Researcher: The target is a 13 kDa GIY-YIG-like endonuclease from Ascovirus, possibly a single domain of it. Its sequence is: MADKNGWKLYMIQMVNGNIYTGASKDVERRFKMHCSGRGAKCLRGAQGLRLIWTSDETFTKSEALSLEYRLKRACDHHAKLIVSYCRPKDVRAFLSMTRKERSEMLKMKAAE

The binder is a nanobody, numbered sequentially along its chain, and starts as: EVQLVESGGGLVQAGGSLRLSCVASGITISDNDMAWYRQPPGNERDWVATILFGLLFYADSVKGRFTVSRDNAKNTLYLQMNSLEPEDTATYYCWDYVNNIWGQGTLVTVSS

The predicted pose of the binder on its target:
């Protein structure tokens, strides 16, 4: 039986430093589509795309799309960099953090 | 009250170098997540570089040419810019993530 919870969240960084957030049940295939210009409009024609994060968690499609929306709305560029470095195991917990809490989590991670 | 004041901008020929300074008051630079952004004329503000408690991240367009450093005794963040190109022309801003405070900016113009 196919895994209903096969959806993951991911982030792509463009050459100009901007970070795109997405969700897919096959991130590698979706990333290739972005690189070939067949994906998101904001990534079309862009060169040097880098896949900087894929979630360790898997989600249902509904959960993944909801979390994608929240990441796009609630995280600035800096918060997305923190996600890519810290790779939080609980995305929902990260979304509930303040700027200060995210900075403290990063400080603890950097001190390892 | 947190304040950030950038300086060191000016006119420079392509291939040249500049060092920008961001003097902080009301925070301790070594304890905070800081970033450099730039706004080219007529364009949106773009991310340049971030310092996260000693971790350094750079936009691919500036990697290898720009370096972020700190002088804790002077409470100052630096951006060393080498091998400047006309595309680097912009107003450069420093930014404090936790307090969401921007400096007023310093203009860099790179002539060919």
């Amino acid at each position: 039986m196919a895994d209903k919870n096969g959806w993951k969240l991911y982030m792509i960084q463009m050459v100009n430093g901007n970070i795109y957030t997405g969700a897919s049940k096959d991130v590698e295939r979706r990333f290739k589509m972005h690189c070939s210009g067949r994906g998101a409009k904001c990534l079309r024609g862009a060169q040097g795309l880098r896949l900087i994060w894929t979630s360790d968690e898997t989600f249902t499609k509904s959960e993944a799309l909801s979390l994608e929306y929240r990441l796009k709305r609630a995280c600035d560029h800096h918060a997305k960099l923190i996600v890519s470095y810290c790779r939080p195991k609980d995305v929902r917990a990260f979304l509930s953090m303040t700027r200060k809490e995210r900075s403290e989590m990063l400080k603890m991670k950097a001190a390892e | 009250e947190v304040q950030l004041v950038e300086s060191g901008g000016g006119l420079v020929q392509a291939g040249g170098s500049l060092r920008l300074s961001c003097v902080a008051s009301g925070i301790t630079i070594s304890d905070n997540d800081m970033a450099w952004y730039r706004q080219p004329p007529g364009n949106e503000r773009d991310w340049v570089a971030t310092i996260l408690f000693g971790l350094l991240f750079y936009a691919d367009s500036v990697k290898g040419r720009f370096t972020v450093s700190r002088d804790n005794a002077k409470n100052t963040l630096y951006l060393q810019m080498n091998s400047l190109e006309p595309e680097d022309t912009a107003t450069y801003y420093c930014w404090d993530y936790v307090n969401n405070i921007w400096g007023q900016g310093t203009l860099v113009t790179v002539s060919s």

Where does it sit?

Modeller: On a mostly helical site spanning target H77 to Y85 and R99 to A110, bordered by strands and loops around target V15 and R50. All structures here are computer-generated, and every effect on binding is predicted from those interfaces rather than measured.

Researcher: In CDR2, binder F57 rests against target Y85. Is it true that F57D would impair recognition?

Modeller: No, predicted recognition stays about steady, and the starting design remains the reference. The aspartate only grazes target L81, while binder Y37 and S61 gain hydrogen bonds to target H77 and V15, respectively. These may offset the lost ring.

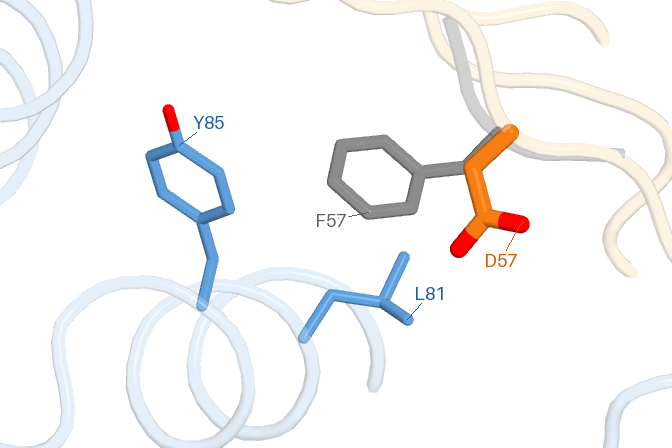
F57D near target L81 and Y85, with the old side chain gray, the new one orange and target residues blue. In every panel, a dashed line is a polar contact in that particular model; the text counts only contacts that most of the models share.

Researcher: Binder D33, in CDR1, lies against target H78 and hydrogen-bonds to it and S103. True or false: D33V would boost affinity.

Modeller: False; predicted affinity goes down. The valine cannot be placed reliably, but its side chain cannot form those hydrogen bonds, a plausible cost.

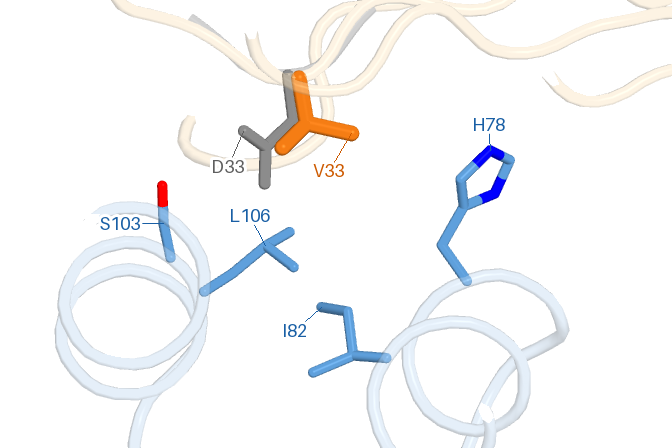
D33V with target H78, I82, S103 and L106.

Researcher: Binder Y97, in CDR3, touches target H78, I82 and R99. What would you anticipate from Y97L?

Modeller: A large decline in predicted binding. The new geometry is uncertain, though leucine may be unable to cover the surface that the flat ring does.

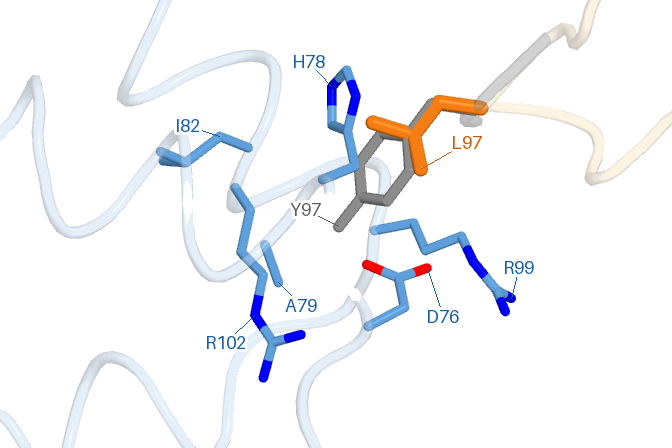
Y97L overlaid on the earlier pose, near target H78, I82 and R99.

Researcher: Binder T50, in CDR2, meets target L81. Suppose I claim the T50I variant binds better than the reference. Do you agree?

Modeller: I disagree; it is predicted to bind worse. Isoleucine reaches target H77 and H78 as well as L81, but binder D33 loses its hydrogen bond to target H78. The extra bulk may disturb a polar contact worth more than the added packing.

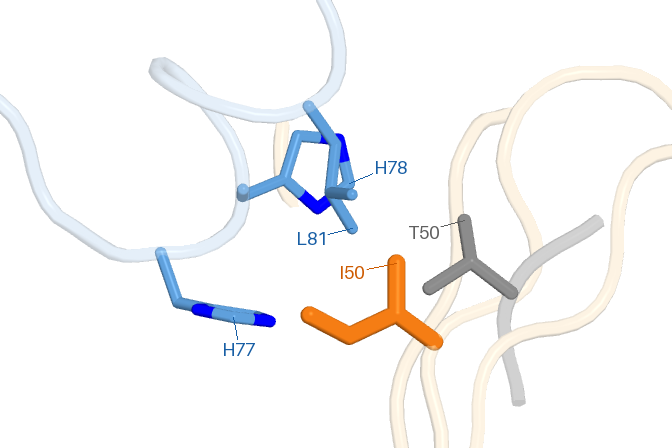
T50I with target H77, H78 and L81.

Researcher: Binder T50 touches target L81, F57 touches target Y85, Y97 spans target H78, I82 and R99, and its CDR3 neighbour V98 meets target K100. Which way does T50E+F57V+Y97H+V98I shift affinity?

Modeller: Downward; predicted affinity drops sharply. None of the new residues has a dependable placement, so the contacts cannot say which mutation is responsible.

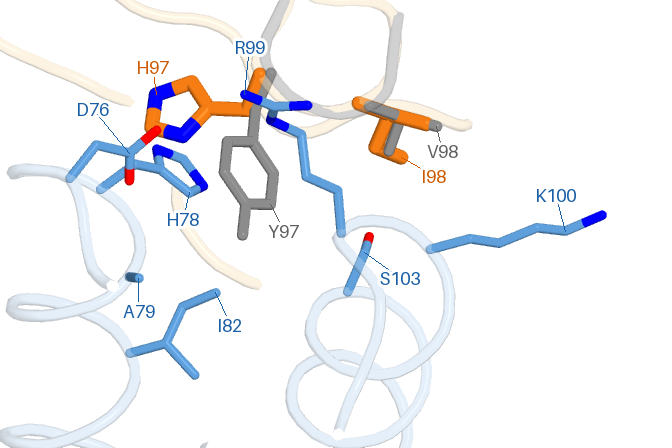
Y97H and V98I overlaid on the earlier pose, near target H78, I82, R99 and K100.

Researcher: T50L+L52F+L55I+Y97F changes binder positions 50 and 97 again, plus two CDR2 leucines: L52, against target H78 and L106, and L55, against target Y85 and A110. It would impair recognition. True?

Modeller: True, predicted recognition is severely impaired. The arrangement is unresolved, and with four mutations together I cannot blame any one, even the removal of the tyrosine hydroxyl.

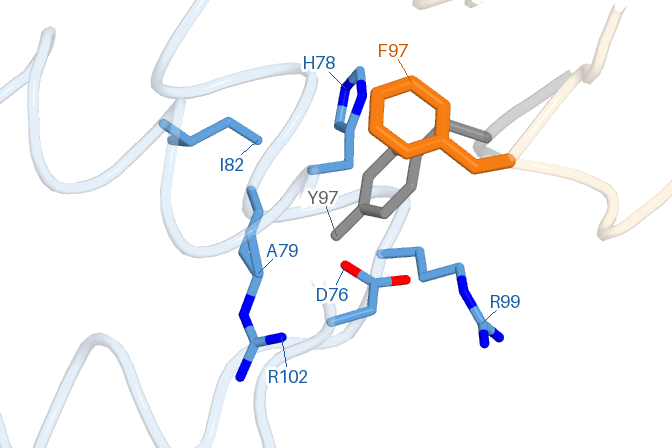
Y97F overlaid on the earlier pose, near target H78, I82 and R99.

Researcher: Take binder L52 alone, against target H78 and L106. True or false: L52M would boost affinity.

Modeller: True, predicted affinity goes up greatly, and this variant becomes the reference. Methionine touches the same two residues, and binder S61 gains a backbone hydrogen bond with target V15. A flexible, unbranched side chain may fit between the helices better and let the framework settle.

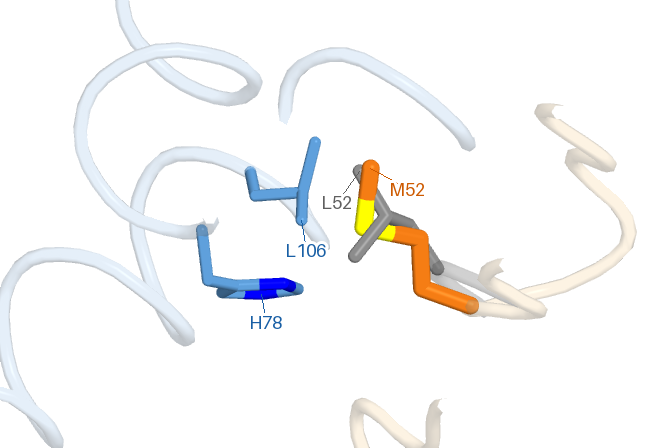
L52M with target H78 and L106.

Researcher: In this reference, binder Y97 touches target H78, I82 and R99, with a backbone hydrogen bond to R99. What do you expect from Y97V?

Modeller: A steep decline in computed binding. Valine keeps only target H78, while binder W95 loses touch with target H78 and binder N100 with target R99. The short, branched residue seems to unsettle the surrounding CDR3.

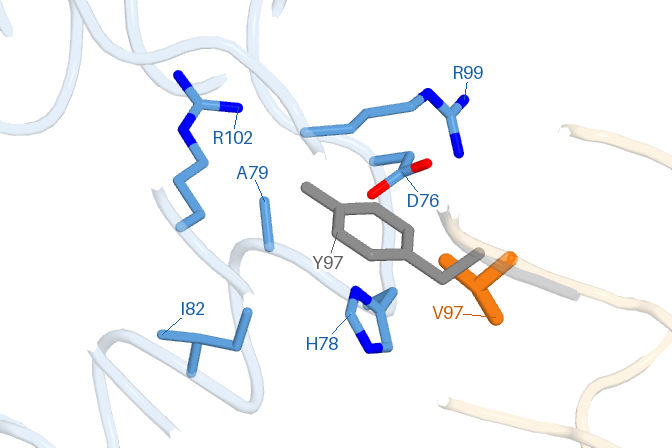
Y97V with target H78, I82 and R99.

Researcher: Binder D33 bonds to target H78 and S103, L55 touches target Y85, A59 in CDR2 skims target V15, N16 and G17, and Y97 has the contacts I just gave. Agree or disagree: D33L+L55M+A59L+Y97T binds better than the reference.

Modeller: Disagree; it is predicted to bind far worse. Its contacts cannot be assigned with any certainty, though it alters binder D33 and Y97, both already sensitive to single mutations.

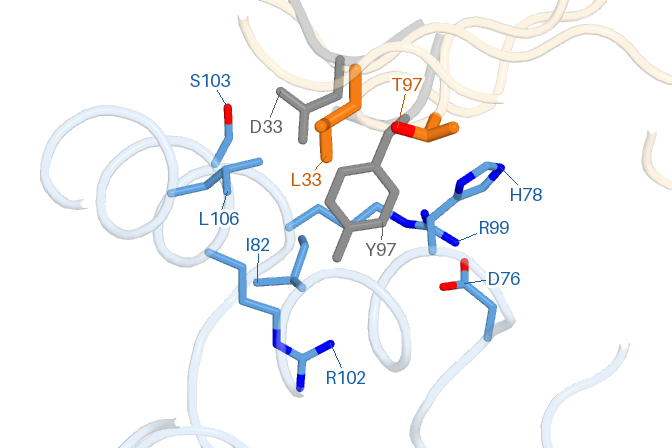
Y97T and D33L with target H78, I82, R99 and S103.

Researcher: Binder D31 in CDR1 and G54 in CDR2 have no lasting contacts. Binder F53 touches target L106 and K107, and L55 touches target Y85. Predict the direction for D31N+F53Y+G54T+L55I.

Modeller: Upward; predicted affinity rises, and all four mutations join L52M in the reference. Binder N31 makes a backbone hydrogen bond to target K107, Y53 lies against target K107 and A110, and I55 against target Y85 and A110. Binder T54 stays unengaged, while M52 adds target L81 and I82. Broader helix coverage may outweigh the loss of backbone bonds to target V15, but no single mutation can take the credit.

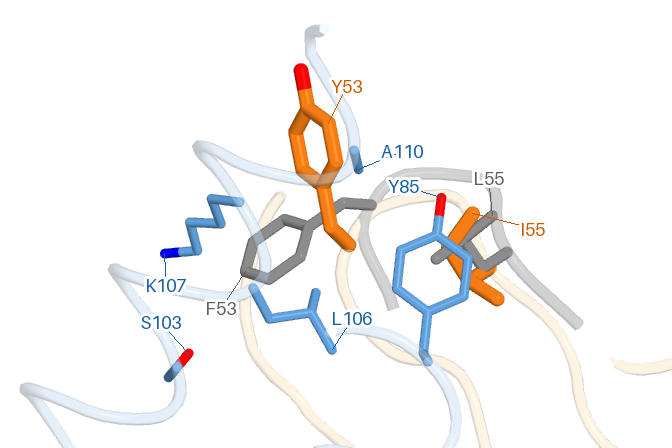
F53Y and L55I with target Y85, L106, K107 and A110.

Researcher: Binder M52 now nestles among target H78, L81, I82 and L106. Reverting it with M52L would impair recognition. True?

Modeller: True, and the predicted loss is large. Leucine keeps all four partners, although binder I55 loses target A110. The contacts alone hardly explain so big a drop, which suggests that methionine's shape matters.

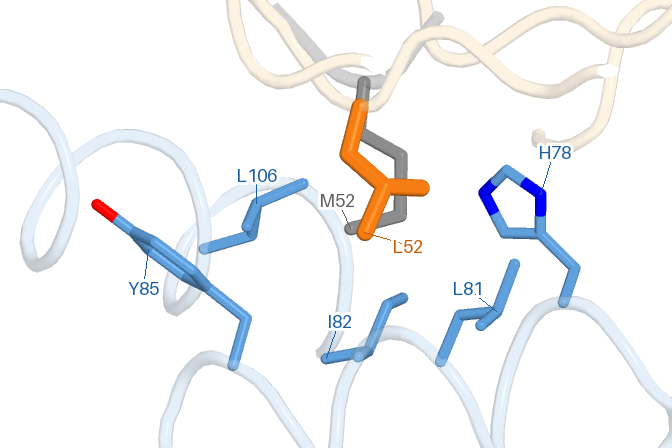
M52L with target H78, L81, I82 and L106.

Researcher: Binder D33 still hydrogen-bonds to target H78 and S103. True or false: D33L alone would raise affinity.

Modeller: False; computed affinity falls a long way. Leucine touches target H78 and I82 but makes neither bond. Binder Y37 and T50 now hydrogen-bond to target H78, while binder M52 loses contact with it. The substitute bonds apparently cannot replace the aspartate's.

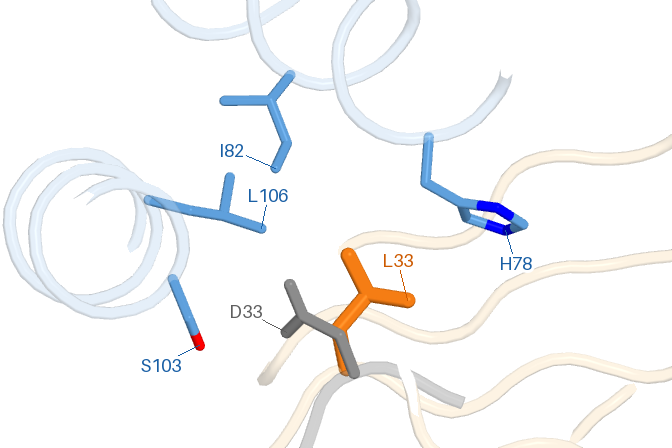
D33L with target H78, I82 and S103.

Researcher: And if D33R replaces that same partner of target H78 and S103, what would you anticipate?

Modeller: A large predicted decline, with no trustworthy position for the arginine. It can hydrogen-bond, but it is long and positively charged. Together with valine and leucine, it suggests that this spot suits a short hydrogen-bond acceptor.

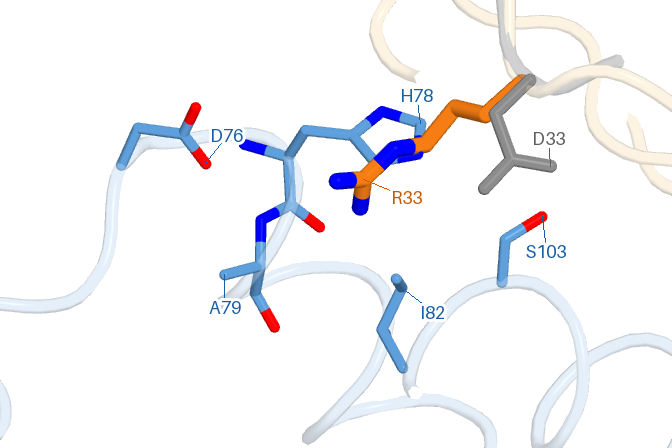
D33R overlaid on the earlier pose, near target D76, H78 and S103.

Researcher: Binder W95, in CDR3, leans on target H78. My claim is that W95Y binds better than the reference. Agreed?

Modeller: Agreed, it is predicted to bind better and becomes the reference. Tyrosine only brushes target R99, and CDR3 gives up some packing against target I82, R99 and K100. However, binder I55 gains target L106, F57 gains target Y85, and D60 regains a backbone bond with target V15. The smaller ring may let the rest of the binder seat more closely.

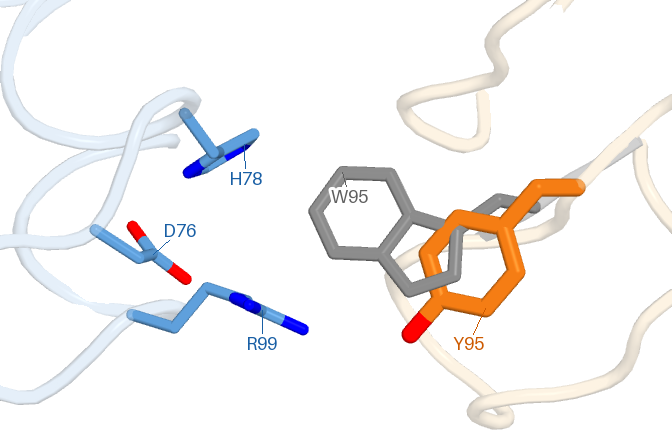
W95Y with target D76, H78 and R99.

Researcher: Binder Y53 covers target K107 and A110. In which direction does Y53T move affinity?

Modeller: Downward; expected affinity drops steeply. Threonine retains only target K107. Binder D60 comes away from target V15 and binder Y97 loses its packing against target R99, despite new framework contacts with target N16. The ring's reach probably helps orient the whole binder.

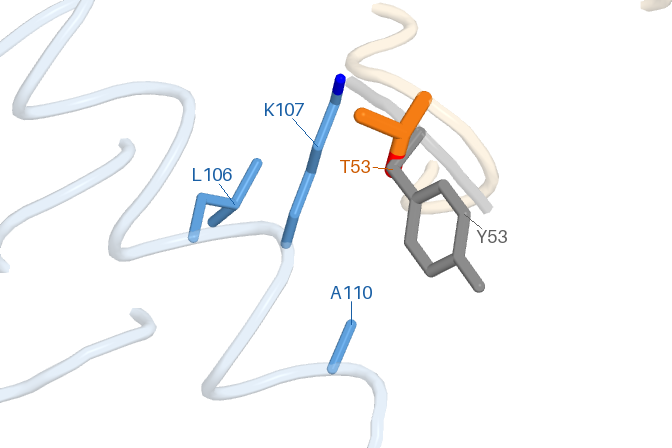
Y53T with target L106, K107 and A110.

Researcher: Binder I55 sits against target Y85, L106 and A110. Would I55T impair recognition?

Modeller: Yes, modelled recognition is much weaker. Threonine holds only target Y85, and binder D60 loses its backbone bond with target V15. Although branched like isoleucine, threonine is smaller and polar, likely a poor match for this hydrophobic patch.

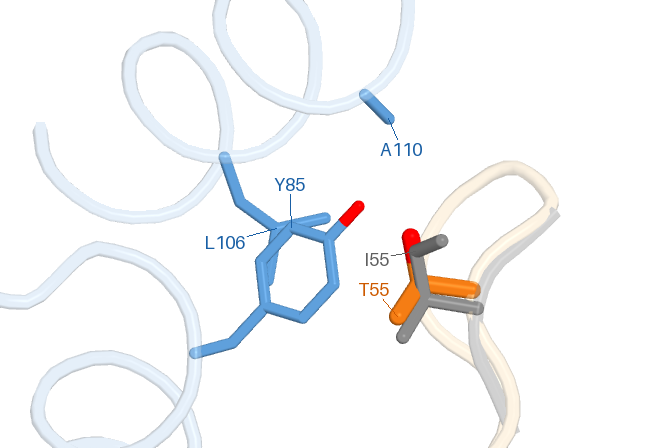
I55T with target Y85, L106 and A110.

Researcher: Binder Y97 now touches target H78 and R99 and keeps its backbone bond to R99. True or false: Y97G would boost affinity.

Modeller: False; predicted affinity goes down. Glycine preserves the backbone bond but loses the ring's packing. Binder D33 trades its bond to target S103 for a salt bridge with target R99, and binder Y53 loses target A110. The surviving backbone bond and new bridge may explain why the drop is milder than with leucine or valine, though the references differ.

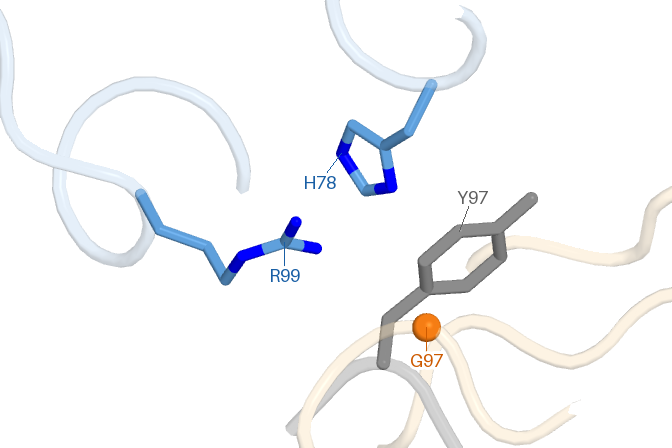
Y97G with target H78 and R99.

Researcher: Binder M52 touches target H78, L81, I82 and L106; Y53 touches target K107 and A110; T54 grazes target A110; and I55 meets target Y85, L106 and A110. What would M52L+Y53F+T54E+I55L do?

Modeller: Predicted binding declines greatly. Binder F53 and L55 keep their predecessors' partners and E54 finds no stable one, but L52 loses target L81 and I82. Backbone bonds to target V15 and R99 also disappear, while one forms with target N16. M52L is a likely contributor given its effect alone, though the others may add to it.

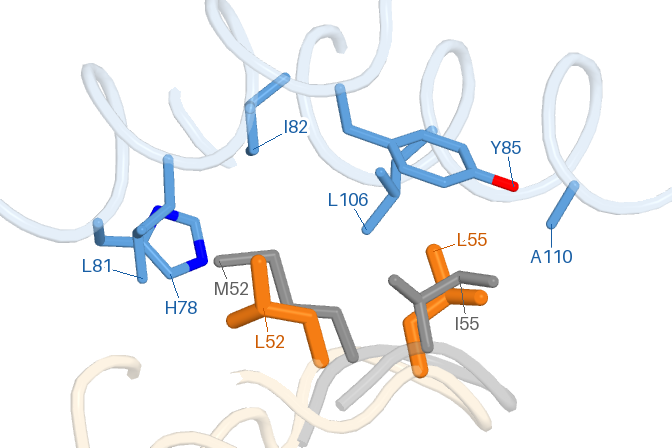
M52L and I55L with target H78, L81, I82, Y85, L106 and A110.

Researcher: Return to binder I55, against target Y85, L106 and A110. Agree or disagree: the I55A variant binds better than the reference.

Modeller: Disagree; it is computed to bind far worse. Like threonine, alanine reaches only target Y85. Since alanine is nonpolar, lost bulk looks like the shared problem.

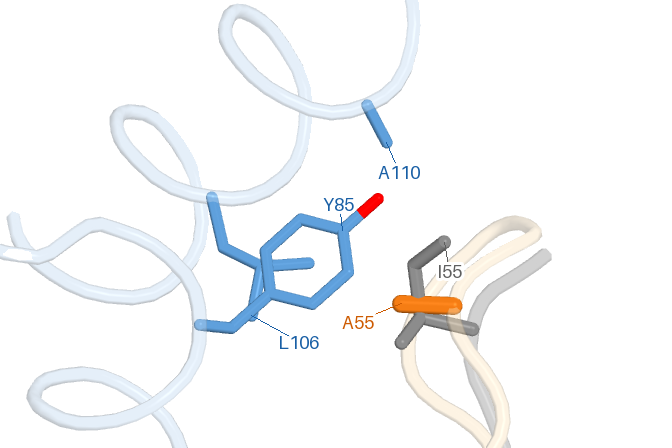
I55A with target Y85, L106 and A110.

Researcher: Which design is best overall?

Modeller: The one carrying D31N+L52M+F53Y+G54T+L55I+W95Y. It is predicted to bind far better than the start, and its interface is modelled with confidence. Its sequence is: EVQLVESGGGLVQAGGSLRLSCVASGITISNNDMAWYRQPPGNERDWVATIMYTILFYADSVKGRFTVSRDNAKNTLYLQMNSLEPEDTATYYCYDYVNNIWGQGTLVTVSS

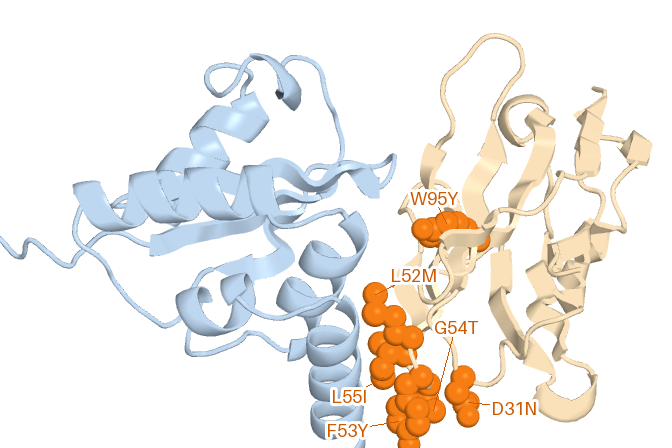
The final complex, with the target pale blue, the binder pale orange and side chains that differ from the start as orange spheres.

Researcher: What does this target want from a binder?

Modeller: The predictions favor a closely fitted, largely hydrophobic CDR2: flexible methionine at binder position 52 among target H78, L81, I82 and L106, an aromatic ring at 53 over target K107 and A110, and a bulky aliphatic residue at 55 spanning target Y85, L106 and A110. They also favor aspartate at binder position 33 for target H78 and S103, tyrosine at 97 against target H78 and R99, threonine over isoleucine at 50, and tyrosine over tryptophan at 95.

The framework takes part too, with binder W47 against target G17, H77 and L81 and binder D60 in a salt bridge with target R50, although no variant tests either. The predictions argue against hydrophobic or positive replacements at binder position 33, leucine at 52, and smaller side chains at 53, 55 or 97.